# Substitutions in a nanobody against a bacterial magnesium transporter

The target is a bacterial magnesium transporter, possibly a single domain of it: MPGLTARLDKLVYHYGGKCLPPGKPHAFVYFITLRNISDHTVTLLGRKWVIAQADGNRLVVEGDKIVGETPRLAPGEEFSYNSYHVTGIDAVAHGSFHGIDEQGRRVFTVLPPFAMQIPAGSPDPSCSYDNDGDEPGYSPS

The starting nanobody, numbered sequentially rather than by an antibody scheme: QLQLVESGGGLVQAGGSMRLSCAASRNIILNVMGWHRQAPGKQRELVAKIFDDYTMYADSVKGRFTISRDNTKNTVYLQMNSLKVEDTAVYYCAAFSLATGQSYWGQGTQVTVSS

Computed backbone of the complex, before any changes:
């Protein structure tokens, strides 16, 4: 029986424009829930992300902890979090998560890949920040 | 929602230094944080912004001002050195949330640089 599942609950797009780093004006915020479906307590230890970009490049982010935490999940418990990817181009996200159960056995799960597609025709800027060279006349609303 | 409160402003002599703080009511990890300023009769202008490891400064303050953040305290700082009379303005803390797509502003703190 698989010991861990992951699901994408929500993917939110916001156009950040000049508020975000040059060349990466598009933000995707992803919301994830991990669930312990085993009969044992599972401690989540880390994640790996592979971001396959439309230009053929791949970005790999791998490390300990999930948003700075190592949640300890009893059978049936869940851990939900959100995080982000900023980009200039379309991409596909490949996420995986790993941990250890109370018997020292490794558990892992692979999130189904999801697309981060930049909508056609960017909406009006939602961020009030501009580059110094552009008139910063944008008023807060 | 997200509330921002600036502090640390006041009167300072030209050539002096001052540090502004911006306390946020929630964690700021998913936010582009920034400082803007508005002098009397002028439009509000971006001074500095920070997101993750990325920082950006207006040309007029490069080398003199430093933006930083402490995510454990949900606080952003603006260290202002070598202050000039032209730096006199109301300074506003701002946040753009990647989670909501909304911008949030503080009420501002006055910085007055006298010669």
């Amino acid at each position: 029986m698989p010991g861990l599942t992951a699901r994408l609950d929500k993917l939110v797009y916001h156009y950040g424009g000049k508020c975000l780093p040059p060349g990466k004006p598009h933000a995707f915020v992803y919301f994830i829930t991990l669930r312990n479906i085993s009969d044992h307590t599972v401690t989540l230890l880390g994640r790996k992300w592979v971001i396959a970009q439309a230009d053929g490049n791949r970005l790999v982010v791998e490390g300990d902890k999930i948003v700075g935490e190592t949640p300890r999940l009893a059978p049936g418990e869940e851990f939900s979090y959100n995080s982000y990817h900023v980009t200039g181009i379309d991409a596909v996200a490949h996420g995986s998560f790993h941990g250890i159960d109370e018997q020292g056995r490794r558990v892992f799960t692979v999130l189904p890949p999801f697309a981060m597609q930049i909508p056609a025709g960017s909406p009006d800027p939602s961020c009030s920040y501009d580059n110094d060279g552009d008139e910063p006349g944008y008023s807060p609303s | 929602q997200l509330q921002l409160v600036e502090s640390g402003g006041g009167l300072v002599q030209a050539g002096g230094s001052m540090r502004l703080s911006c306390a946020a009511s929630r964690n700021i990890i998913l936010n582009v944080m920034g400082w803007h300023r508005q002098a009397p009769g002028k439009q509000r202008e971006l001074v500095a912004k920070i997101f993750d490891d990325y920082t950006m400064y207006a040309d007029s303050v490069k080398g003199r001002f430093t933006i930083s953040r402490d995510n454990t305290k949900n606080t952003v700082y603006l260290q202002m050195n070598s202050l000039k009379v032209e730096d006199t303005a109301v300074y506003y803390c701002a946040a753009f949330s990647l989670a909501t797509g909304q911008s949030y502003w503080g009420q501002g703190t006055q910085v007055t640089v006298s010669s």

All structures and binding effects described here come from computation, not experiment.

1. What does N31D/A99S, in CDR1 and CDR3, do to the starting nanobody? Result: a predicted gain. Binder position 31 has no stable target contact before or after, and S99 keeps alanine's backbone hydrogen bond to target H14. Binder F96 loses its contact with target G16, so the contacts leave the gain unexplained. This variant becomes the parent, the design that subsequent variants are built on and compared with.

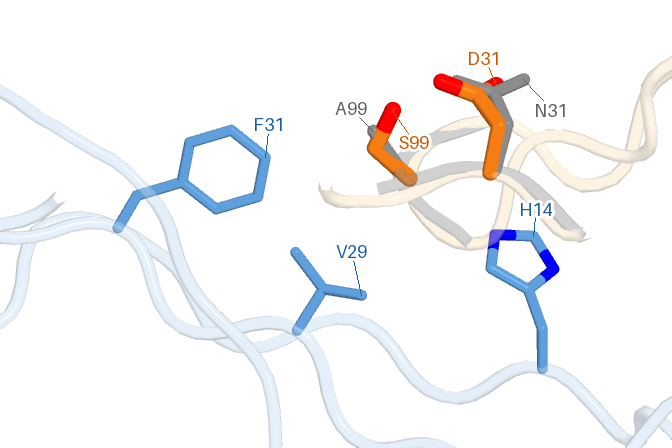
N31D and A99S near target H14, V29 and F31, with old side chains gray, new ones orange and target residues blue. The close-ups each come from a single predicted structure, whose polar contacts are dashed; the text follows the consensus of the predictions, so the two can differ.

2. How does D52R/G101A, in CDR2 and CDR3, fare? Result: computed binding goes down sharply, and the parent stays. Binder D52 hydrogen-bonds to target Y84 in the parent, while G101 only grazes target H14. The variant cannot be placed reliably on the target, and neither the charge reversal nor the added methyl group can be singled out.

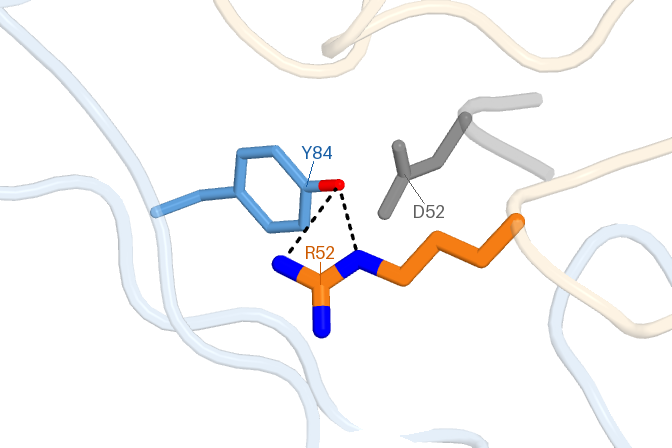
D52R beside target Y84.

3. What about two arginines in CDR3, A94R/G101R? Result: predicted affinity decreases. R94 keeps alanine's contact with target Y129 and adds a hydrogen bond to its backbone, while R101 bonds to the backbone of target Y15 and S126. However, the binder shifts, and among the contacts exchanged, its K49 loses a hydrogen bond to target K18. The rearrangement may cost more than the new bonds return, and both arginines are dropped.

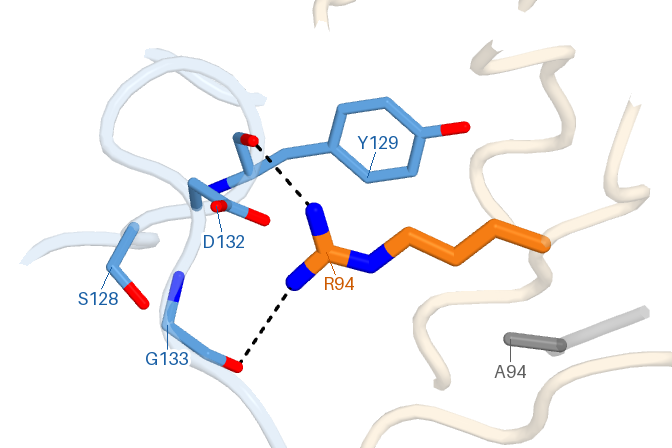
A94R among target S128, Y129, D132 and G133.

4. What happens with L30N/F96L, in CDR1 and CDR3? Result: a large predicted loss. The parent's L30 rests against target S83 and Y84, and its F96 against target S126, C127 and Y129. Making one polar and the other smaller plausibly weakens this packing, although the variant's placement is too uncertain to tell.

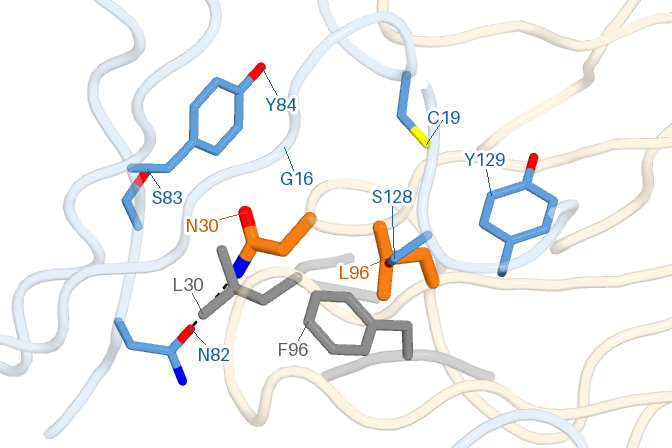
L30N and F96L with target G16, C19, S83, Y84 and Y129.

5. How does CDR2 respond to Y54D/Y57E? Result: the variant is a much poorer predicted binder, with no dependable bound structure. Binder Y57 has no lasting target contact, but Y54 lies against target L20, P21 and P22. Aromatic rings pair well with prolines, so putting a short, charged aspartate on this nonpolar patch is the likelier cause.

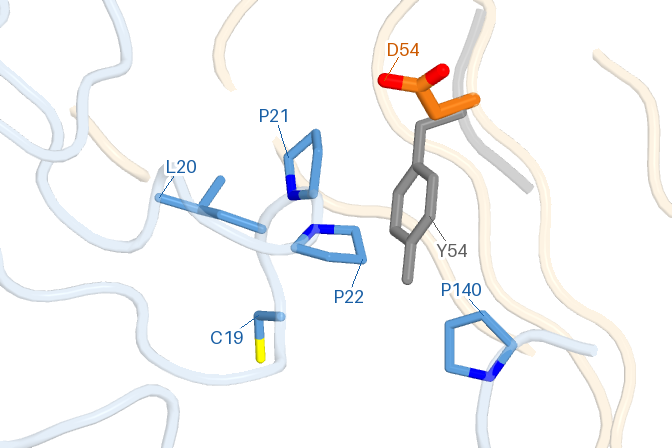
Y54D, laid onto the parent's pose, near target L20, P21 and P22.

6. What is the effect of V32I/M56T, in CDR1 and CDR2? Result: predicted affinity decreases steeply. The parent's V32 touches target C19 and makes a backbone hydrogen bond to target Y129, whereas M56 has no consistent partner. Isoleucine may be too large here, but there is no trustworthy complex to check that against.

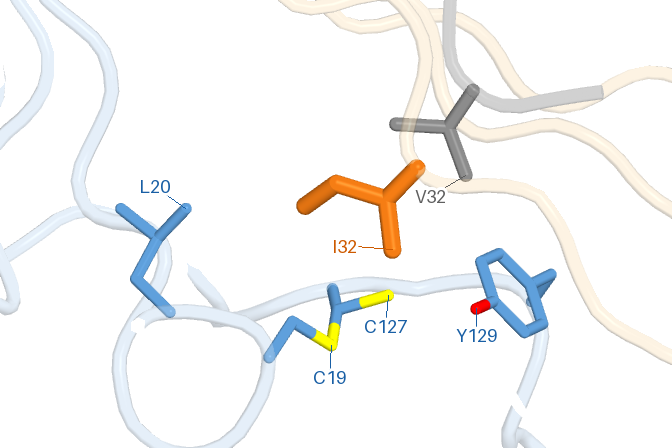
V32I surrounded by target C19, L20, C127 and Y129.

7. Does F96K/G101A, within CDR3, change the prediction? Result: computed binding falls far below the parent's, and the binding mode is unresolved. Lysine puts a charge where the binder's ring meets target S126, C127 and Y129. Alanine may also restrict the loop near target H14, since glycine allows backbone angles that other residues disfavor.

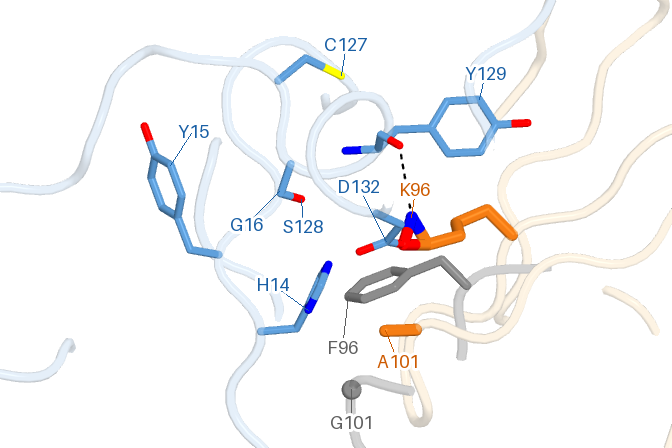
F96K and G101A near target H14, G16, C127 and Y129.

8. What comes of another CDR3 pair, F96I/S103T? Result: a large predicted loss, with no reliable placement. The parent's S103 hydrogen-bonds to target S128 and joins F96 against target Y129. Both new side chains branch close to the backbone, which may fit this target loop less well than a flat ring and a small serine.

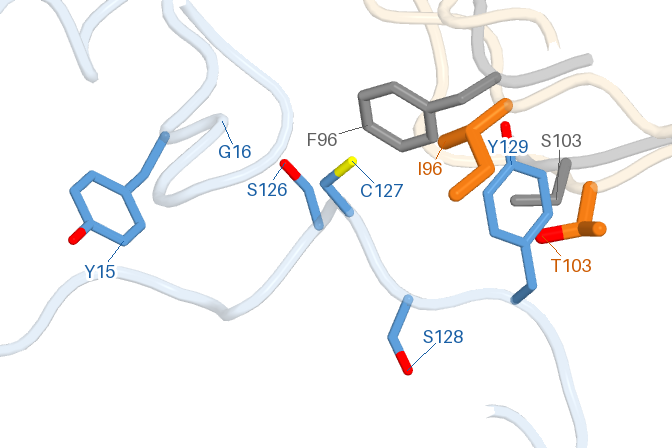
F96I and S103T along target S126, C127, S128 and Y129.

9. How does S99G/S103N, also in CDR3, compare? Result: predicted affinity is essentially unchanged, so the parent stays. G99 retains the hydrogen bond to target H14, which needs only the binder's backbone. N103 gives up serine's contact with target Y129 but hydrogen-bonds to target S126 and S128 and sits against C127. Extra hydrogen bonds need not add up to a gain.

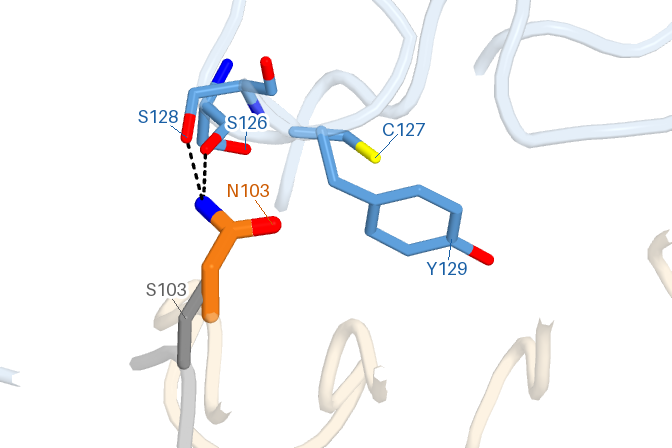
S103N beside target S126, C127, S128 and Y129.

10. What does L30M/F51Y, in CDR1 and CDR2, do? Result: computed binding goes down heavily. The parent's F51 nestles among target L20, P21, Y84 and V86, and its L30 also meets Y84. A hydroxyl may be unwelcome in that largely nonpolar patch, or methionine may fit poorly; the modelled complex is too doubtful to decide.

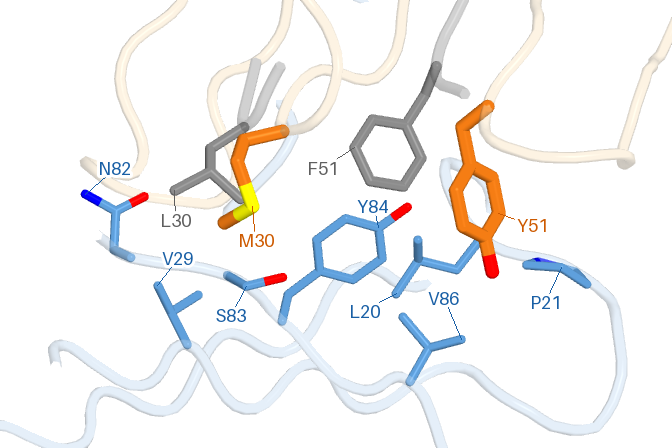
L30M and F51Y with target L20, P21, S83, Y84 and V86.

11. And L30H/F51L, at the same positions? Result: computed binding holds about level, and the parent is retained. H30 keeps leucine's contacts and adds hydrogen bonds to target N82, while the smaller L51 reaches only target Y84. The binder shifts, bringing its L98 onto Y84 too. New contacts may be offsetting lost ones.

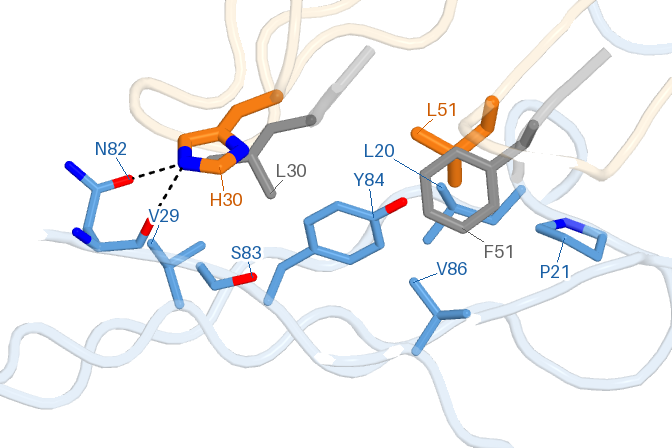
L30H and F51L with target P21, N82, S83 and Y84.

12. What follows from M56I/T100E, in CDR2 and CDR3? Result: a poorer predicted binder. I56 only brushes target K18, and E100, like threonine, hardly reaches target H14. The cost may be indirect: binder S99 loses its hydrogen bond to H14 and L98 leaves target L20, although binder K49 gains contact with target Y129.

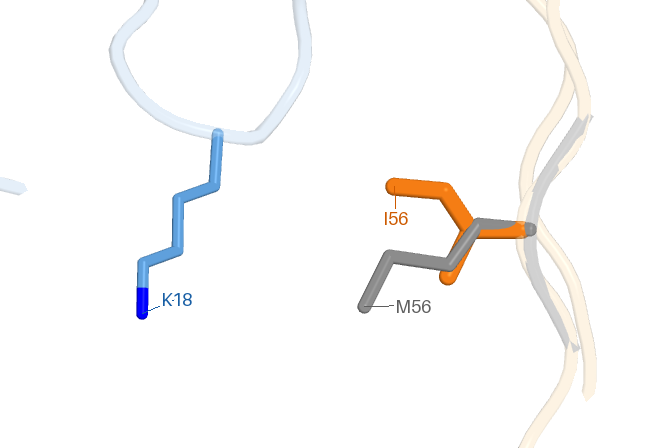
M56I near target K18, with the parent laid onto the variant's pose.

13. How does V32D/S103I, in CDR1 and CDR3, turn out? Result: predicted affinity decreases greatly, and no credible complex emerges. Aspartate brings a charge to the binder position beside target C19, and isoleucine lacks the hydroxyl that serine can offer target S128. Either mismatch could account for the loss.

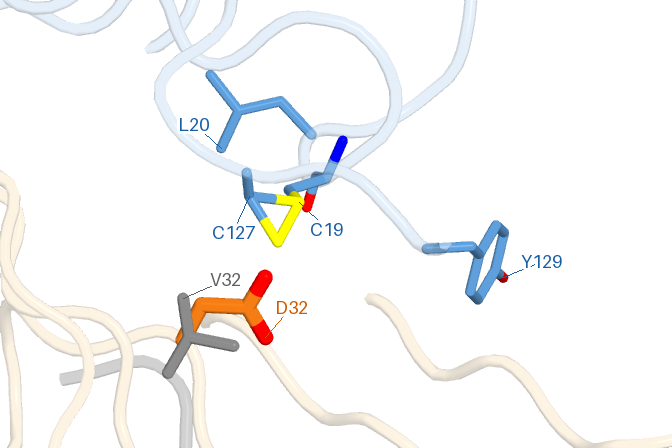
V32D among target C19, L20, C127 and Y129.

14. What about arginines in CDR1 and CDR2, I29R/D52R? Result: predicted affinity increases, making this the new parent. Where I29 only skims target Y84, R29 reaches target V67 and hydrogen-bonds to N82, both side chain and backbone. R52 keeps a hydrogen bond to Y84 and now lies against it, as the binder shifts. Longer reach may help at both positions. D52R also appears in variant 2, which casts suspicion on G101A there, unless R29 compensates here.

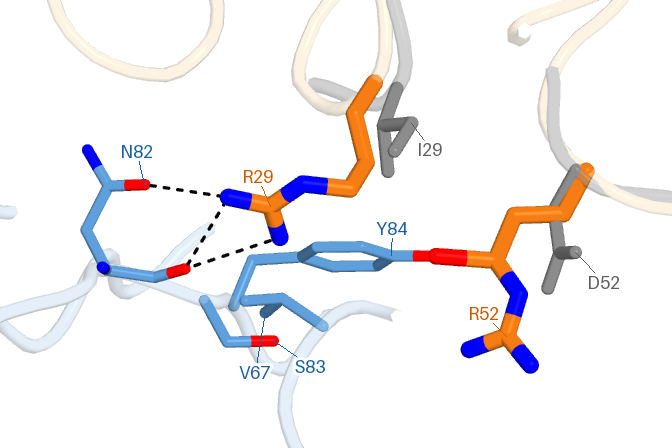
I29R and D52R with target V67, N82, S83 and Y84.

15. How does this parent take F96L/G101Y in CDR3? Result: a large predicted loss, leaving the binder's position uncertain. Its F96 now spans target G16, C19, S126 and C127, while G101 lightly touches target H14 and S126. Leucine may cover that surface less well, and tyrosine may distort a loop that relies on glycine.

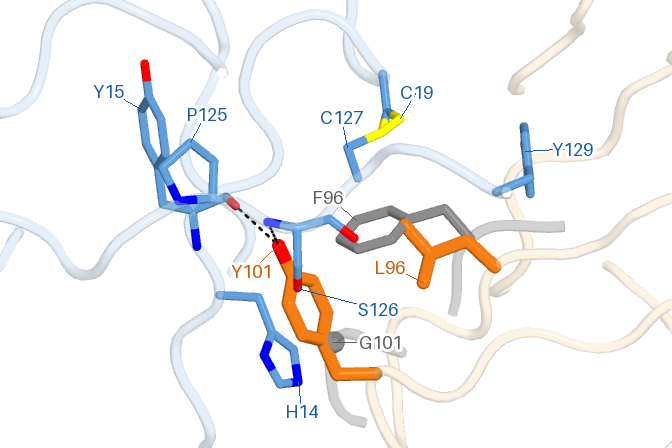
F96L and G101Y near target H14, C19, S126 and C127.

16. What happens with R52Y/A94W, in CDR2 and CDR3? Result: computed binding goes up sharply, and both substitutions enter the parent. Y52 stays against target Y84 without arginine's hydrogen bond. W94 keeps alanine's contact with target Y129 and extends to target C19. Among other adjustments, Y129 gains a hydrogen bond to binder K49 and loses one to V32. Tryptophan plausibly fills space that alanine leaves empty, though its share cannot be separated from that of Y52.

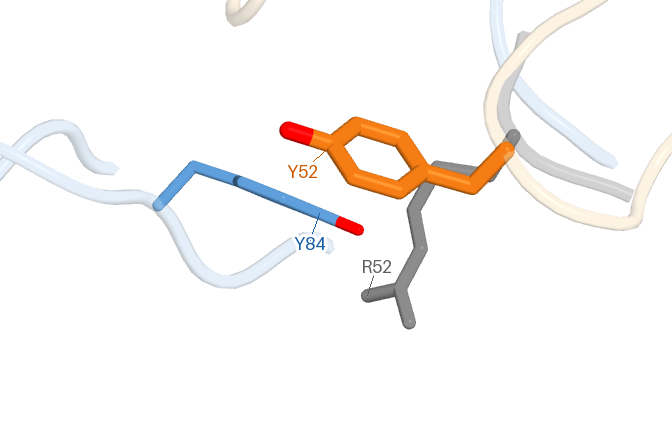
R52Y beside target Y84.

17. What do two serines, F51S/G101S, do in CDR2 and CDR3? Result: the variant is a far poorer predicted binder, without a well-defined complex. Serine is probably too small and polar to replace the binder's ring against target P21 and Y84. G101 scarcely contacts target H14, so any cost there may lie in loop shape.

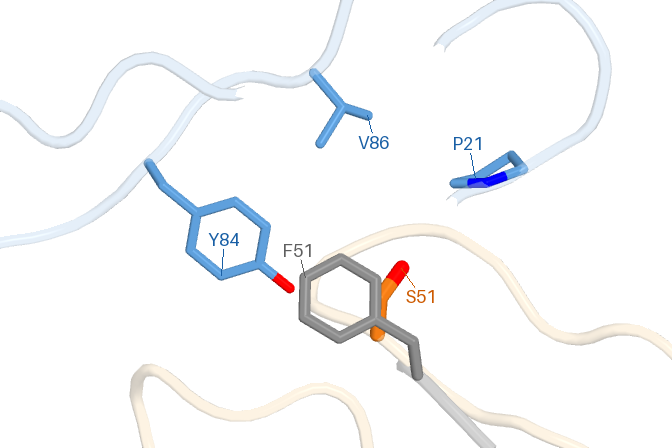
F51S with target P21, Y84 and V86.

18. How does W94Y/S103T, within CDR3, fare? Result: predicted affinity decreases sharply, and the parent stands. Binder W94 bridges target C19 and Y129, while S103 now makes only glancing contact with target S128. Tyrosine may not fill tryptophan's space, or threonine's branch may disturb the loop. The variant's structure is too uncertain to distinguish these.

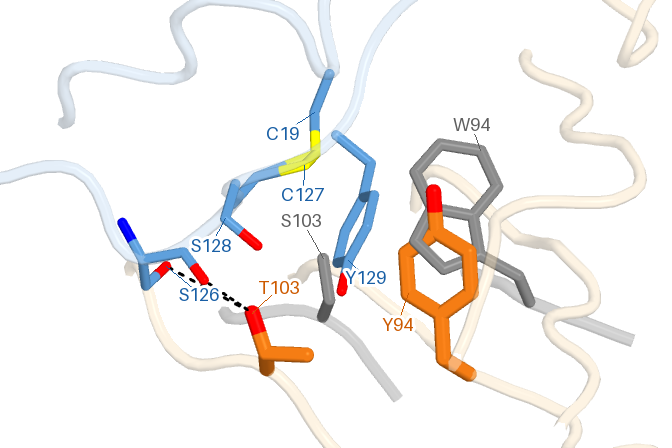
W94Y and S103T near target C19, S128 and Y129.

The best design is variant 16, a far better predicted binder than the start, with a confidently modelled interface. It carries I29R/N31D/D52Y/A94W/A99S: QLQLVESGGGLVQAGGSMRLSCAASRNIRLDVMGWHRQAPGKQRELVAKIFYDYTMYADSVKGRFTISRDNTKNTVYLQMNSLKVEDTAVYYCWAFSLSTGQSYWGQGTQVTVSS

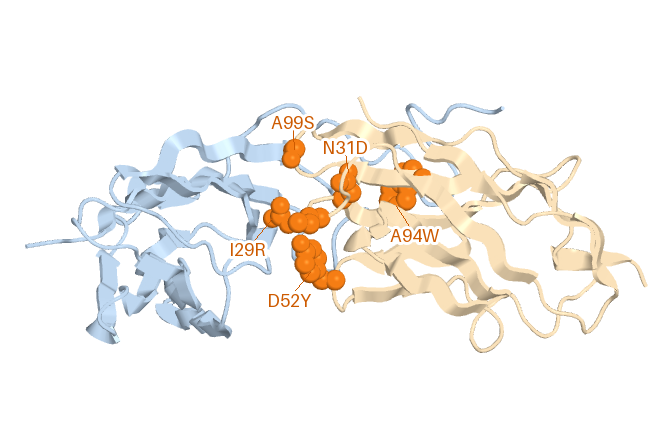
The whole final complex, with the target pale blue, the binder pale orange and side chains that differ from the start as orange spheres.

For this target, the predictions favor aromatic and nonpolar side chains over two patches. Around target C19 and Y129, they favor large rings at binder W94 and F96, supported by framework H36 and L46 and by hydrogen bonds from K49. Around target Y84 and the L20 to P22 loop, they favor binder L30, F51, Y52, Y54 and L98, although L30H/F51L is tolerated as a pair.

Alongside these patches, the preferred model has a long hydrogen-bond donor, binder R29, reaching target N82, and framework R44 and W105 against target Y138. Binder position 99 bonds to target H14 through its backbone, which alanine, serine and glycine all allow.

The predictions disfavor replacing binder F96 or G101, putting threonine or isoleucine at 103, hydroxyl-bearing residues at 51, or acidic residues at 32 or 54. Every substitution is tested in a pair, so the patterns that recur across variants deserve the most weight.